The target was a chorismate mutase domain-containing protein: MPEPKDSIGRQQQIRQEDSAAIDQQIARLEEDIRRLKIDFDIYFNGGSKRAPHEARGRVEAQIKKLSDNRSLNYAQRYLLTSIISRYHSYRELWRRIMKERNEPFF

The starting binder was a nanobody of 118 residues: EVQLVESGGGLVQAGGSLRLSCAASGFSVEFWGMGWYRQAPGKQRVVVASISVGGSTKYPDSVKGRFTISRDNAKNTVYLQMNSLKPEDTAVYYCAKKNKGPGGSFHWGQGTQVTVSS

A model of the two together, with the target as the first chain:
């Protein structure tokens, strides 16, 4: 088994591992938003019977989890803010379409 | 109160071009699938162009590369640009709005006649 690193080296490795995990979560969020947009497009064009609200709920939970994470560095926070802004634009468009079609949107 | 009013049809020589317009009211063309269909005498109405809610377009091989569907959301209008017209393009052209749901019905306009002479 490898020897434990000194206290400073171990904290740097933990922060680097946390940062990599956060990067993966942000990448997963961006991919899930892309997929959700496709699923809403399919729904609005008659390709499915139900709006993908379960998937939307999961995306919004991912956004909340990342937004509440105090370990994001400046670059990660900036990227996340950009992704959330784009998501809100999609969500507002979906709300307008659902409203025109007299469909609930929560 | 959904209304679709086609215009721009007429007589044109083979090789010519024509642009059809579909003025819509009672809904926003941005938020619905829209299409152009045509019906020649004695034949069934068939799609010649469609545009999805997301802006994706589709064309049958018979018109691909010659016909272009577009929409102007500010004017609430859908267009069909028809180039390199052939006598077999002669038909009544209809604008269509796709209603919601799988296998959904359409709302139709009155049609506009396009006649292509050789």
């Amino acid at each position: 088994m490898p020897e434990p690193k000194d206290s400073i080296g171990r904290q740097q490795q933990i922060r680097q591992e946390d940062s990599a995990a956060i990067d993966q979560q942000i990448a997963r969020l961006e991919e899930d938003i892309r997929r959700l947009k496709i699923d809403f497009d399919i729904y609005f064009n008659g390709g499915s019977k139900r709006a993908p609200h379960e998937a939307r709920g999961r995306v919004e939970a991912q956004i909340k989890k990342l937004s509440d994470n105090r370990s994001l560095n400046y670059a990660q926070r900036y990227l996340l803010t950009s992704i959330i802004s784009r998501y809100h634009s999609y969500r507002e468009l979906w709300r307008r379409i659902m409203k025109e079609r007299n469909e609930p949107f929560f | 109160e959904v209304q679709l009013v086609e215009s721009g049809g007429g007589l044109v020589q083979a090789g010519g071009s024509l642009r059809l317009s579909c003025a819509a009211s009672g809904f926003s063309v941005e938020f619905w699938g829209m299409g152009w269909y045509r019906q020649a005498p004695g034949k069934q109405r068939v799609v010649v162009a469609s545009i999805s809610v997301g802006g994706s377009t589709k064309y049958p091989d018979s018109v691909k590369g010659r016909f272009t569907i577009s929409r102007d959301n500010a004017k609430n209008t859908v267009y069909l640009q028809m180039n390199s017209l052939k006598p077999e393009d002669t038909a009544v052209y209809y604008c269509a709005k796709k209603n919601k749901g799988p296998g959904g019905s359409f709302h139709w306009g009155q049609g506009t006649q396009v006649t292509v002479s050789s």

The site comprised two helical stretches of the target, one bearing Phe44 and Asn45 and the other Leu93, Arg96, Ile97, Glu100 and Arg101, together with loop residues Gly46 to Lys49 and Glu103. All structures and binding outcomes described here were computed by a structure prediction model, not measured. Residues are numbered sequentially along each chain rather than by an antibody scheme.

The first candidate changed binder phenylalanine 27 to tyrosine in CDR1 and lysine 100 to aspartate in CDR3. Phe27 had grazed target Glu100, while Lys100 had formed a hydrogen bond to the backbone of target Arg101 and a salt bridge with target Glu103. Compared with the parent sequence, meaning the best design so far, it showed a large loss of predicted affinity. No reliable pose emerged. Aspartate may have repelled the target's glutamates, but the two mutations could not be separated.

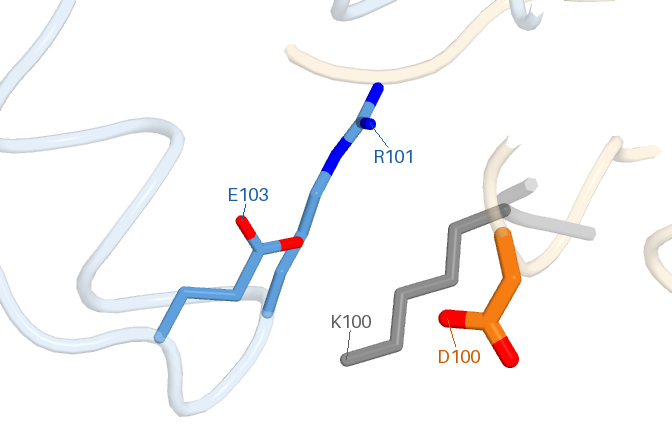
Lysine 100 to aspartate is shown with the old side chain in gray, the new in orange, and target Arg101 and Glu103 in blue. Only one of the repeated predictions is pictured each time, with dashes for its possible hydrogen bonds; a bond that most other predictions lack is treated as absent in the text.

Binder Phe31, in CDR1, lay against target Arg96, Ile97 and Glu100, and its backbone hydrogen-bonded to target Arg101. With phenylalanine 31 to lysine, the modelled hold on the target was far looser than that of the parent sequence. The binder could not be placed with confidence. A flexible cation was probably a poor substitute for a ring beside an isoleucine and two arginines.

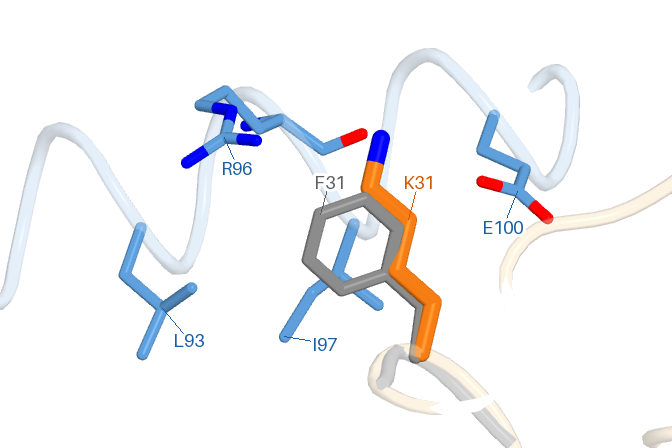
Phenylalanine 31 to lysine is overlaid on the parent pose with target Leu93, Arg96, Ile97 and Glu100.

Another candidate combined phenylalanine 31 to glutamate with tryptophan 32 to tyrosine. Next to the helix contact of Phe31, binder Trp32 had hydrogen-bonded to target Glu100 and rested against target Arg101. Much weaker binding was computed, with no dependable structure. One plausible cause was the cost of burying a carboxylate against target Ile97.

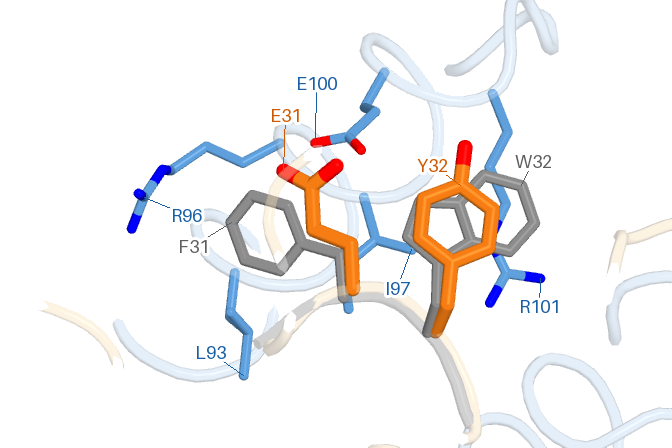
Glutamate 31 and tyrosine 32 are overlaid on the parent pose with target Leu93, Arg96, Ile97, Glu100 and Arg101.

Phenylalanine 27 to histidine and tryptophan 32 to glutamine replaced one binder ring that skimmed target Glu100 and another that engaged both Glu100 and Arg101. The predicted outcome, relative to the parent sequence, was a heavy loss. The pose was uncertain. Glutamine can donate a hydrogen bond, but it lacks the broad indole face that probably suited the arginine.

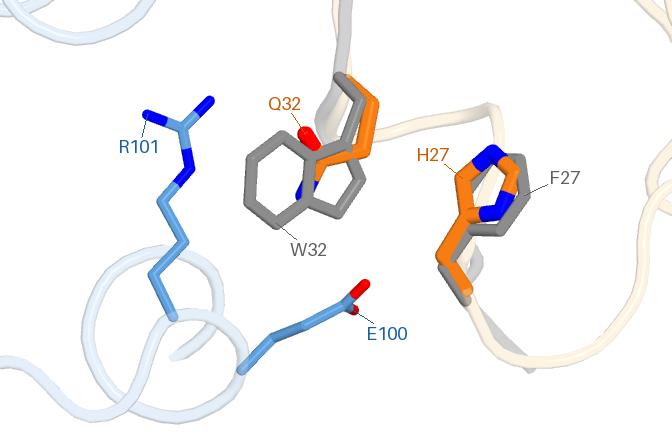
Histidine 27 and glutamine 32 are overlaid on the parent pose with target Glu100 and Arg101.

Tryptophan 32 to alanine removed the same contacts with target Glu100 and Arg101, and came with serine 52 to histidine, at a CDR2 position that had only brushed target Asn45. The model estimated that the pair greatly diminished binding. It offered no trustworthy contacts, and either the missing indole or the added bulk could have been responsible.

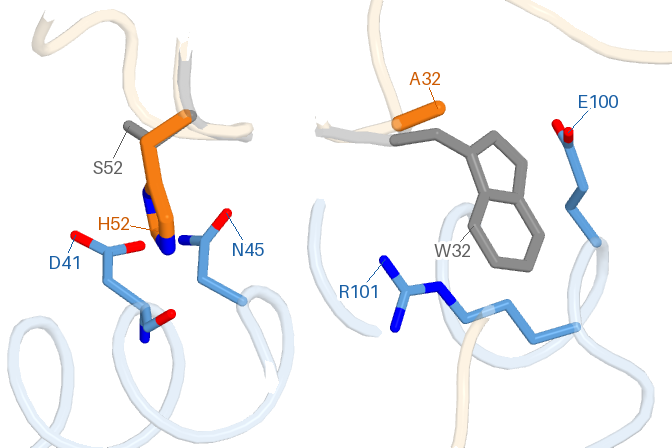
Alanine 32 and histidine 52 are overlaid on the parent pose with target Asp41, Asn45, Glu100 and Arg101.

Binder Val53, also in CDR2, sat against target Phe44 and Asn45, with a hydrogen bond from its backbone to the latter. With valine 53 to threonine, the binder appeared in the model to bind far less tightly. No clear pose was found. Because the two side chains are nearly the same shape, the result suggested that this spot needed a nonpolar methyl group rather than a hydroxyl.

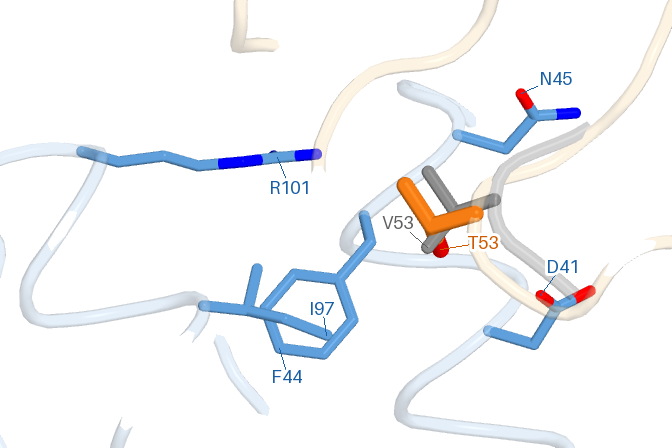
Valine 53 to threonine is shown with target Asp41, Phe44, Asn45, Ile97 and Arg101.

Glycine 101 to serine altered a CDR3 residue that scarcely reached target Gly46. In comparison to the parent sequence, this candidate showed a large loss of predicted affinity and had no well-defined pose. So faint a contact did not explain the result, although the loop may have needed backbone angles that favor glycine.

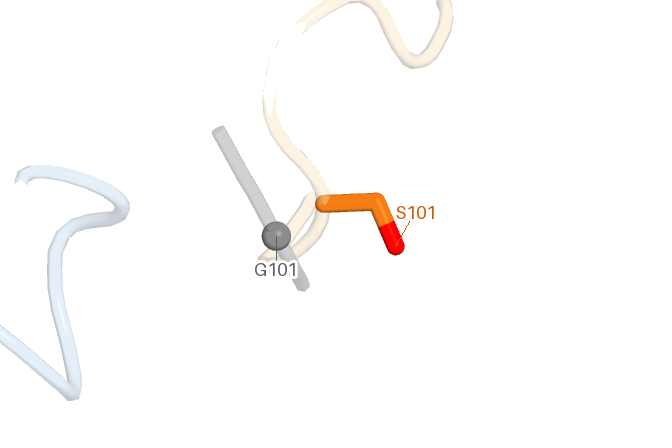
Glycine 101 to serine is shown with no target residue near enough to draw.

Lysine 100 to glycine removed the binder side chain that had reached target Glu103 and the backbone of target Arg101. Judged against the parent sequence, the predicted hold was neither firmer nor looser, and the mutation was not kept. Glycine made only a glancing contact with Arg101. The lysine's bonds thus seemed dispensable, so the first candidate had more likely suffered from the aspartate, the tyrosine or both.

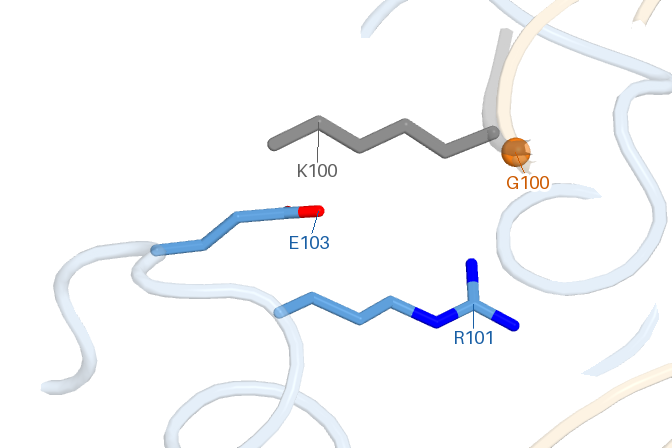
Lysine 100 to glycine is shown with target Arg101 and Glu103.

Phenylalanine 31 to histidine and valine 53 to tyrosine changed the binder's packing on both target helices, around Ile97 and Phe44 respectively. The computed binding was much weaker, and the complex was poorly defined. Histidine may have been too polar, tyrosine too large, or both.

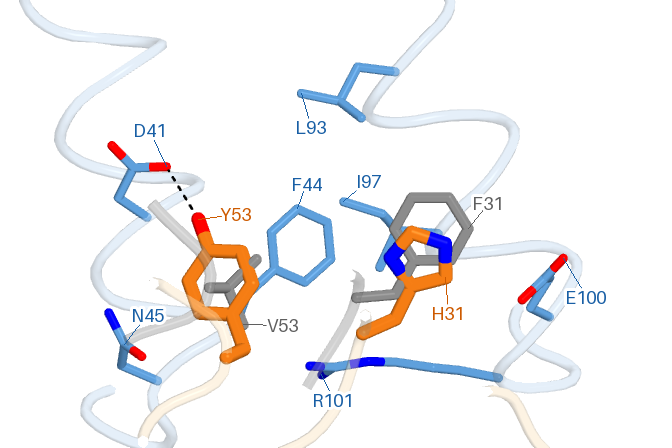
Histidine 31 and tyrosine 53 are shown with target Asp41, Phe44, Asn45, Leu93, Ile97, Glu100 and Arg101.

Serine 28 to threonine and glycine 33 to leucine were made together in CDR1. Ser28 had hydrogen-bonded to target Glu100 through backbone and side chain, whereas Gly33 had hardly met target Asn45. The predicted outcome was a large gain, and this candidate became the parent sequence. Leu33 now packed against Asn45, while Thr28 only grazed Glu100 in this structure. Leucine plausibly filled empty space, though this comparison could not divide the credit.

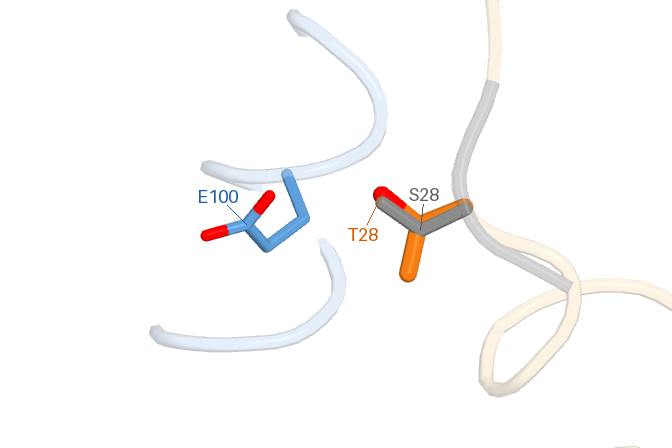
Serine 28 to threonine is shown with target Glu100, the old binder overlaid on the new pose.

Proline 102 to histidine changed a CDR3 residue lying against target Ser48 and Lys49. The model estimated that it boosted binding, and it was carried forward. His102 stayed against Lys49, and in this new parent sequence binder Thr28 made both hydrogen bonds to target Glu100. A ring capable of hydrogen bonding may have suited the exposed backbone of the target loop.

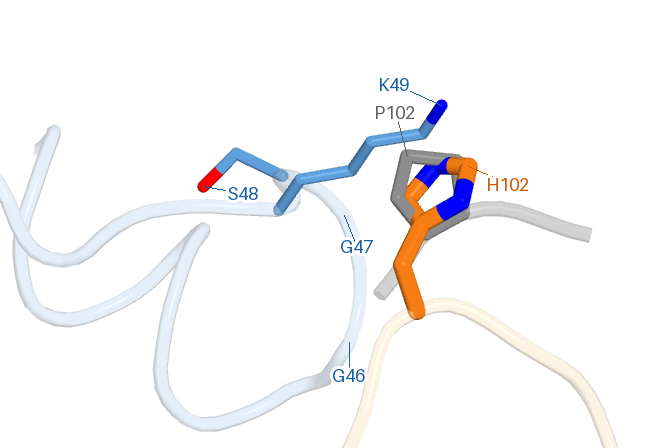
Proline 102 to histidine is shown with target Gly46, Gly47, Ser48 and Lys49.

Leucine 33 to glutamine made a side chain resting on target Asn45 polar. The binder was predicted to bind about as tightly, and leucine was retained. Gln33 still covered Asn45, although binder His102 lost its contact with target Lys49. Reach perhaps mattered more here than hydrophobicity.

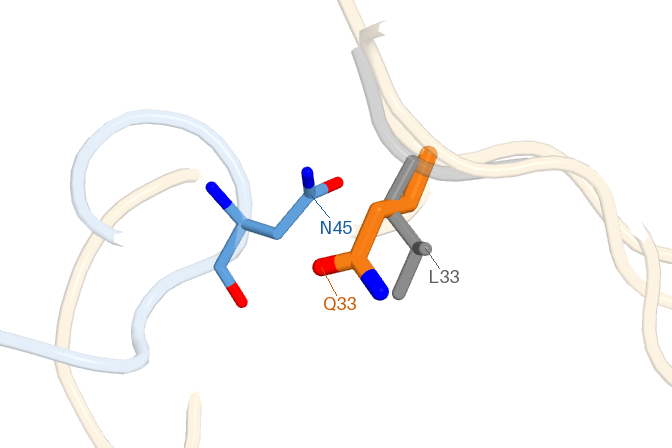
Leucine 33 to glutamine is shown with target Asn45.

Threonine 28 to serine and tryptophan 32 to tyrosine altered two binder residues that hydrogen-bonded to target Glu100. Compared with the parent sequence, the candidate showed a large loss of computed affinity. Ser28 barely reached Glu100, and Tyr32 kept only the packing on target Arg101. Binder Glu30 gained a salt bridge to target Arg96, and binder Lys100 a contact with target Glu103, but these apparently did not offset the lost hydrogen bonds.

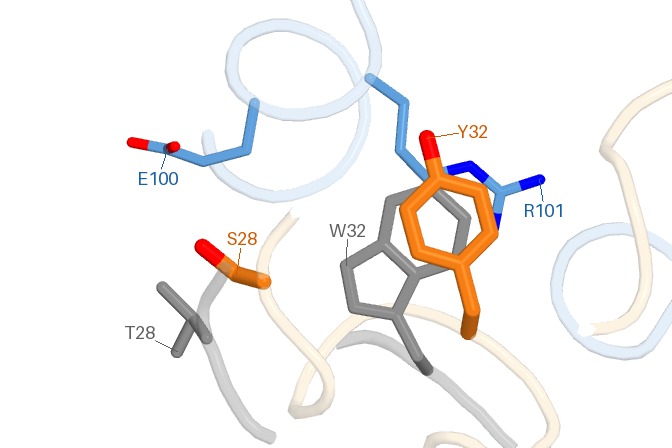
Serine 28 and tyrosine 32 are shown with target Glu100 and Arg101.

Tryptophan 32 to glutamate and leucine 33 to threonine replaced neighbors that together contacted target Glu100, Arg101 and Asn45. The modelled hold was far looser than that of the parent sequence, and no convincing pose remained. The new carboxylate may have repelled Glu100, and threonine may have been too short to cover Asn45.

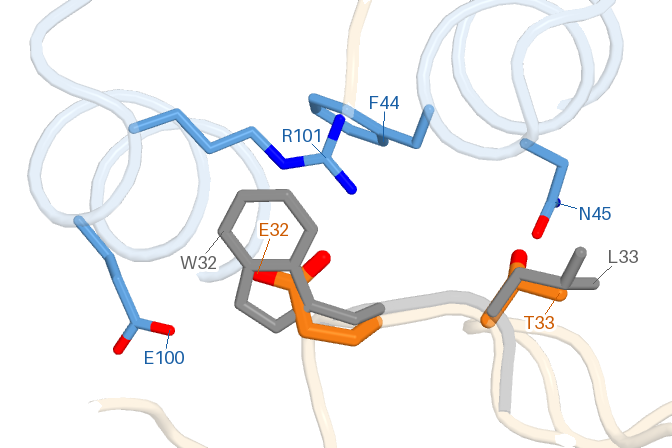
Glutamate 32 and threonine 33 are overlaid on the parent pose with target Phe44, Asn45, Glu100 and Arg101.

Phenylalanine 27 to isoleucine was paired with phenylalanine 31 to leucine. Binder Phe27 had skimmed target Glu100, and Phe31 by now spanned target Leu93, Arg96, Ile97 and Glu100. Weaker binding was computed. Ile27 remained peripheral, Leu31 kept every contact except Leu93, and binder Thr28 lost a hydrogen bond to Glu100. Binder Glu30, Trp32 and Val53 gained contacts with target Arg96, Glu100 and Ile97, respectively. Leucine probably offered suitable chemistry but too little surface, although an effect of Ile27 could not be excluded.

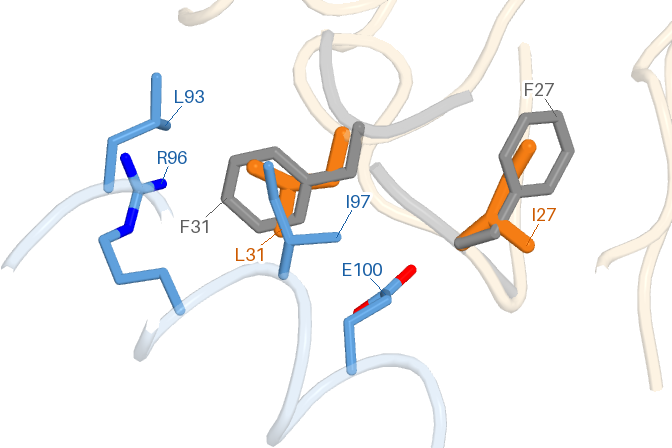
Isoleucine 27 and leucine 31 are shown with target Leu93, Arg96, Ile97 and Glu100.

Tryptophan 32 to tyrosine was then made alone, at the contact with target Glu100 and Arg101. Relative to the parent sequence, the predicted outcome was essentially even, and tryptophan stayed. Tyr32 lost the hydrogen bond but lay against Arg101, as binder Lys100 now did too. An aromatic face therefore seemed sufficient, which implicated serine 28, at least alongside tyrosine, in the earlier loss with that pair.

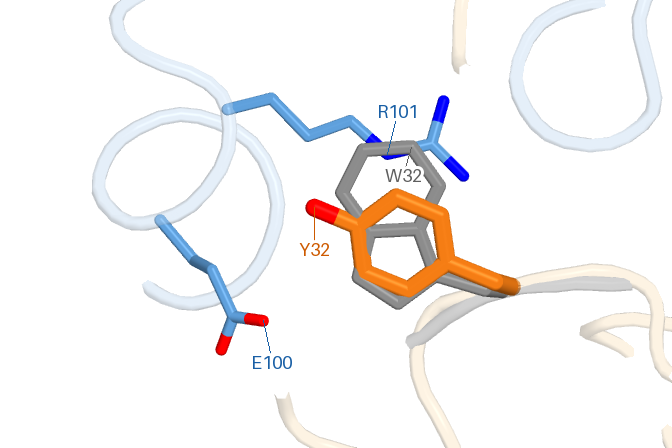
Tryptophan 32 to tyrosine is shown with target Glu100 and Arg101.

Threonine 28 to tyrosine enlarged the binder residue that made two hydrogen bonds to target Glu100. The model estimated that this sharply diminished binding. Tyr28 merely leaned on Glu100, and binder Trp32 lost its hydrogen bond to that glutamate as well. The ring probably disturbed the whole polar cluster.

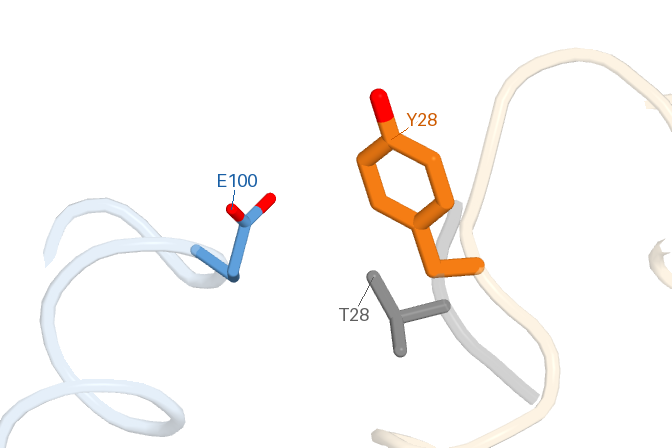
Threonine 28 to tyrosine is shown with target Glu100.

Serine 52 to leucine came with glycine 104 to asparagine. Binder Ser52 had brushed target Asn45, and Gly104, in CDR3, had made no consistent contact. The binder appeared in the model to bind more tightly, and both mutations entered the parent sequence. Leu52 packed against Asn45, while Asn104 still had no steady partner. Added packing was the likelier explanation, but neither mutation was tested alone.

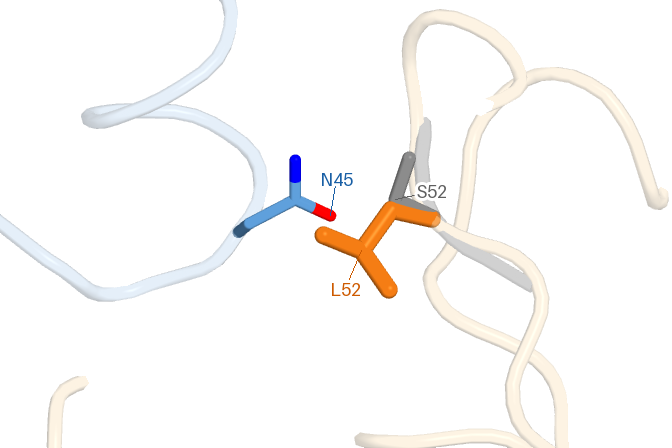
Serine 52 to leucine is shown with target Asn45.

Phenylalanine 31 to arginine and leucine 52 to lysine replaced binder residues lying on the target's Leu93 to Glu100 patch and its Asn45, respectively. Far weaker binding was computed, without a credible pose. Both mutations put charge where nonpolar groups had packed, and Arg31 may also have been repelled by target Arg96.

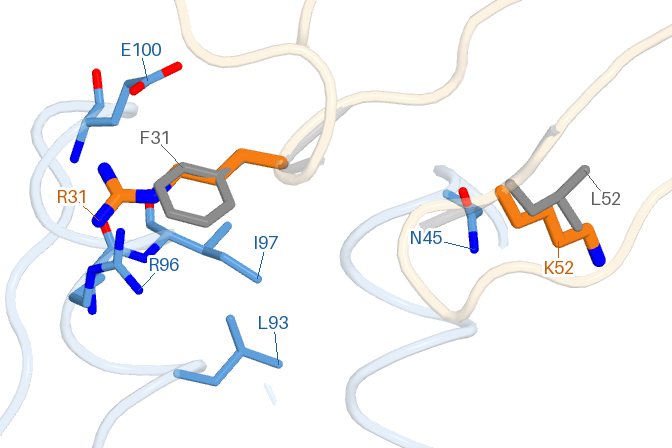
Arginine 31 and lysine 52 are overlaid on the parent pose with target Asn45, Leu93, Arg96, Ile97 and Glu100.

The best design overall carried Thr28, Leu33, Leu52, His102 and Asn104. Its interface was modelled with confidence, and it was predicted to bind far better than the starting nanobody.

Its sequence was: EVQLVESGGGLVQAGGSLRLSCAASGFTVEFWLMGWYRQAPGKQRVVVASILVGGSTKYPDSVKGRFTISRDNAKNTVYLQMNSLKPEDTAVYYCAKKNKGHGNSFHWGQGTQVTVSS

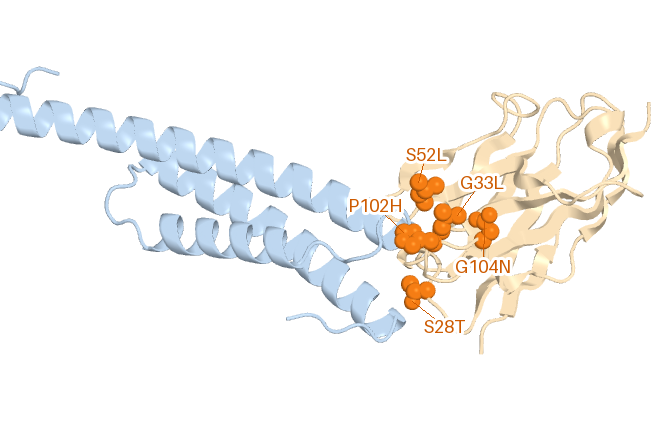
The final complex is shown with the target in pale blue, the binder in pale orange and the side chains that differ from the start as orange spheres.

Taken together, the predictions favored a binder that covered both target helices with uncharged side chains. On one helix, they favored phenylalanine at binder position 31 across target Leu93, Arg96, Ile97 and Glu100, tryptophan or tyrosine at 32 against target Arg101, and threonine at 28 to hydrogen-bond with target Glu100. On the other, they favored valine at 53 against target Phe44, with target Asn45 further enclosed by leucine or glutamine at 33 and, probably, leucine at 52.

In CDR3, the predictions preferred glycine at 101 and histidine at 102, which in the final model lay against target Lys49 and hydrogen-bonded to the backbone of target Gly46. The side chain of binder Lys100 seemed expendable. They disfavored charge at binder position 31, threonine at 53, serine at 101 and a bulky ring at 28. Nonaromatic residues at 32 and aspartate at 100 also looked best avoided, although these were seen only alongside other mutations.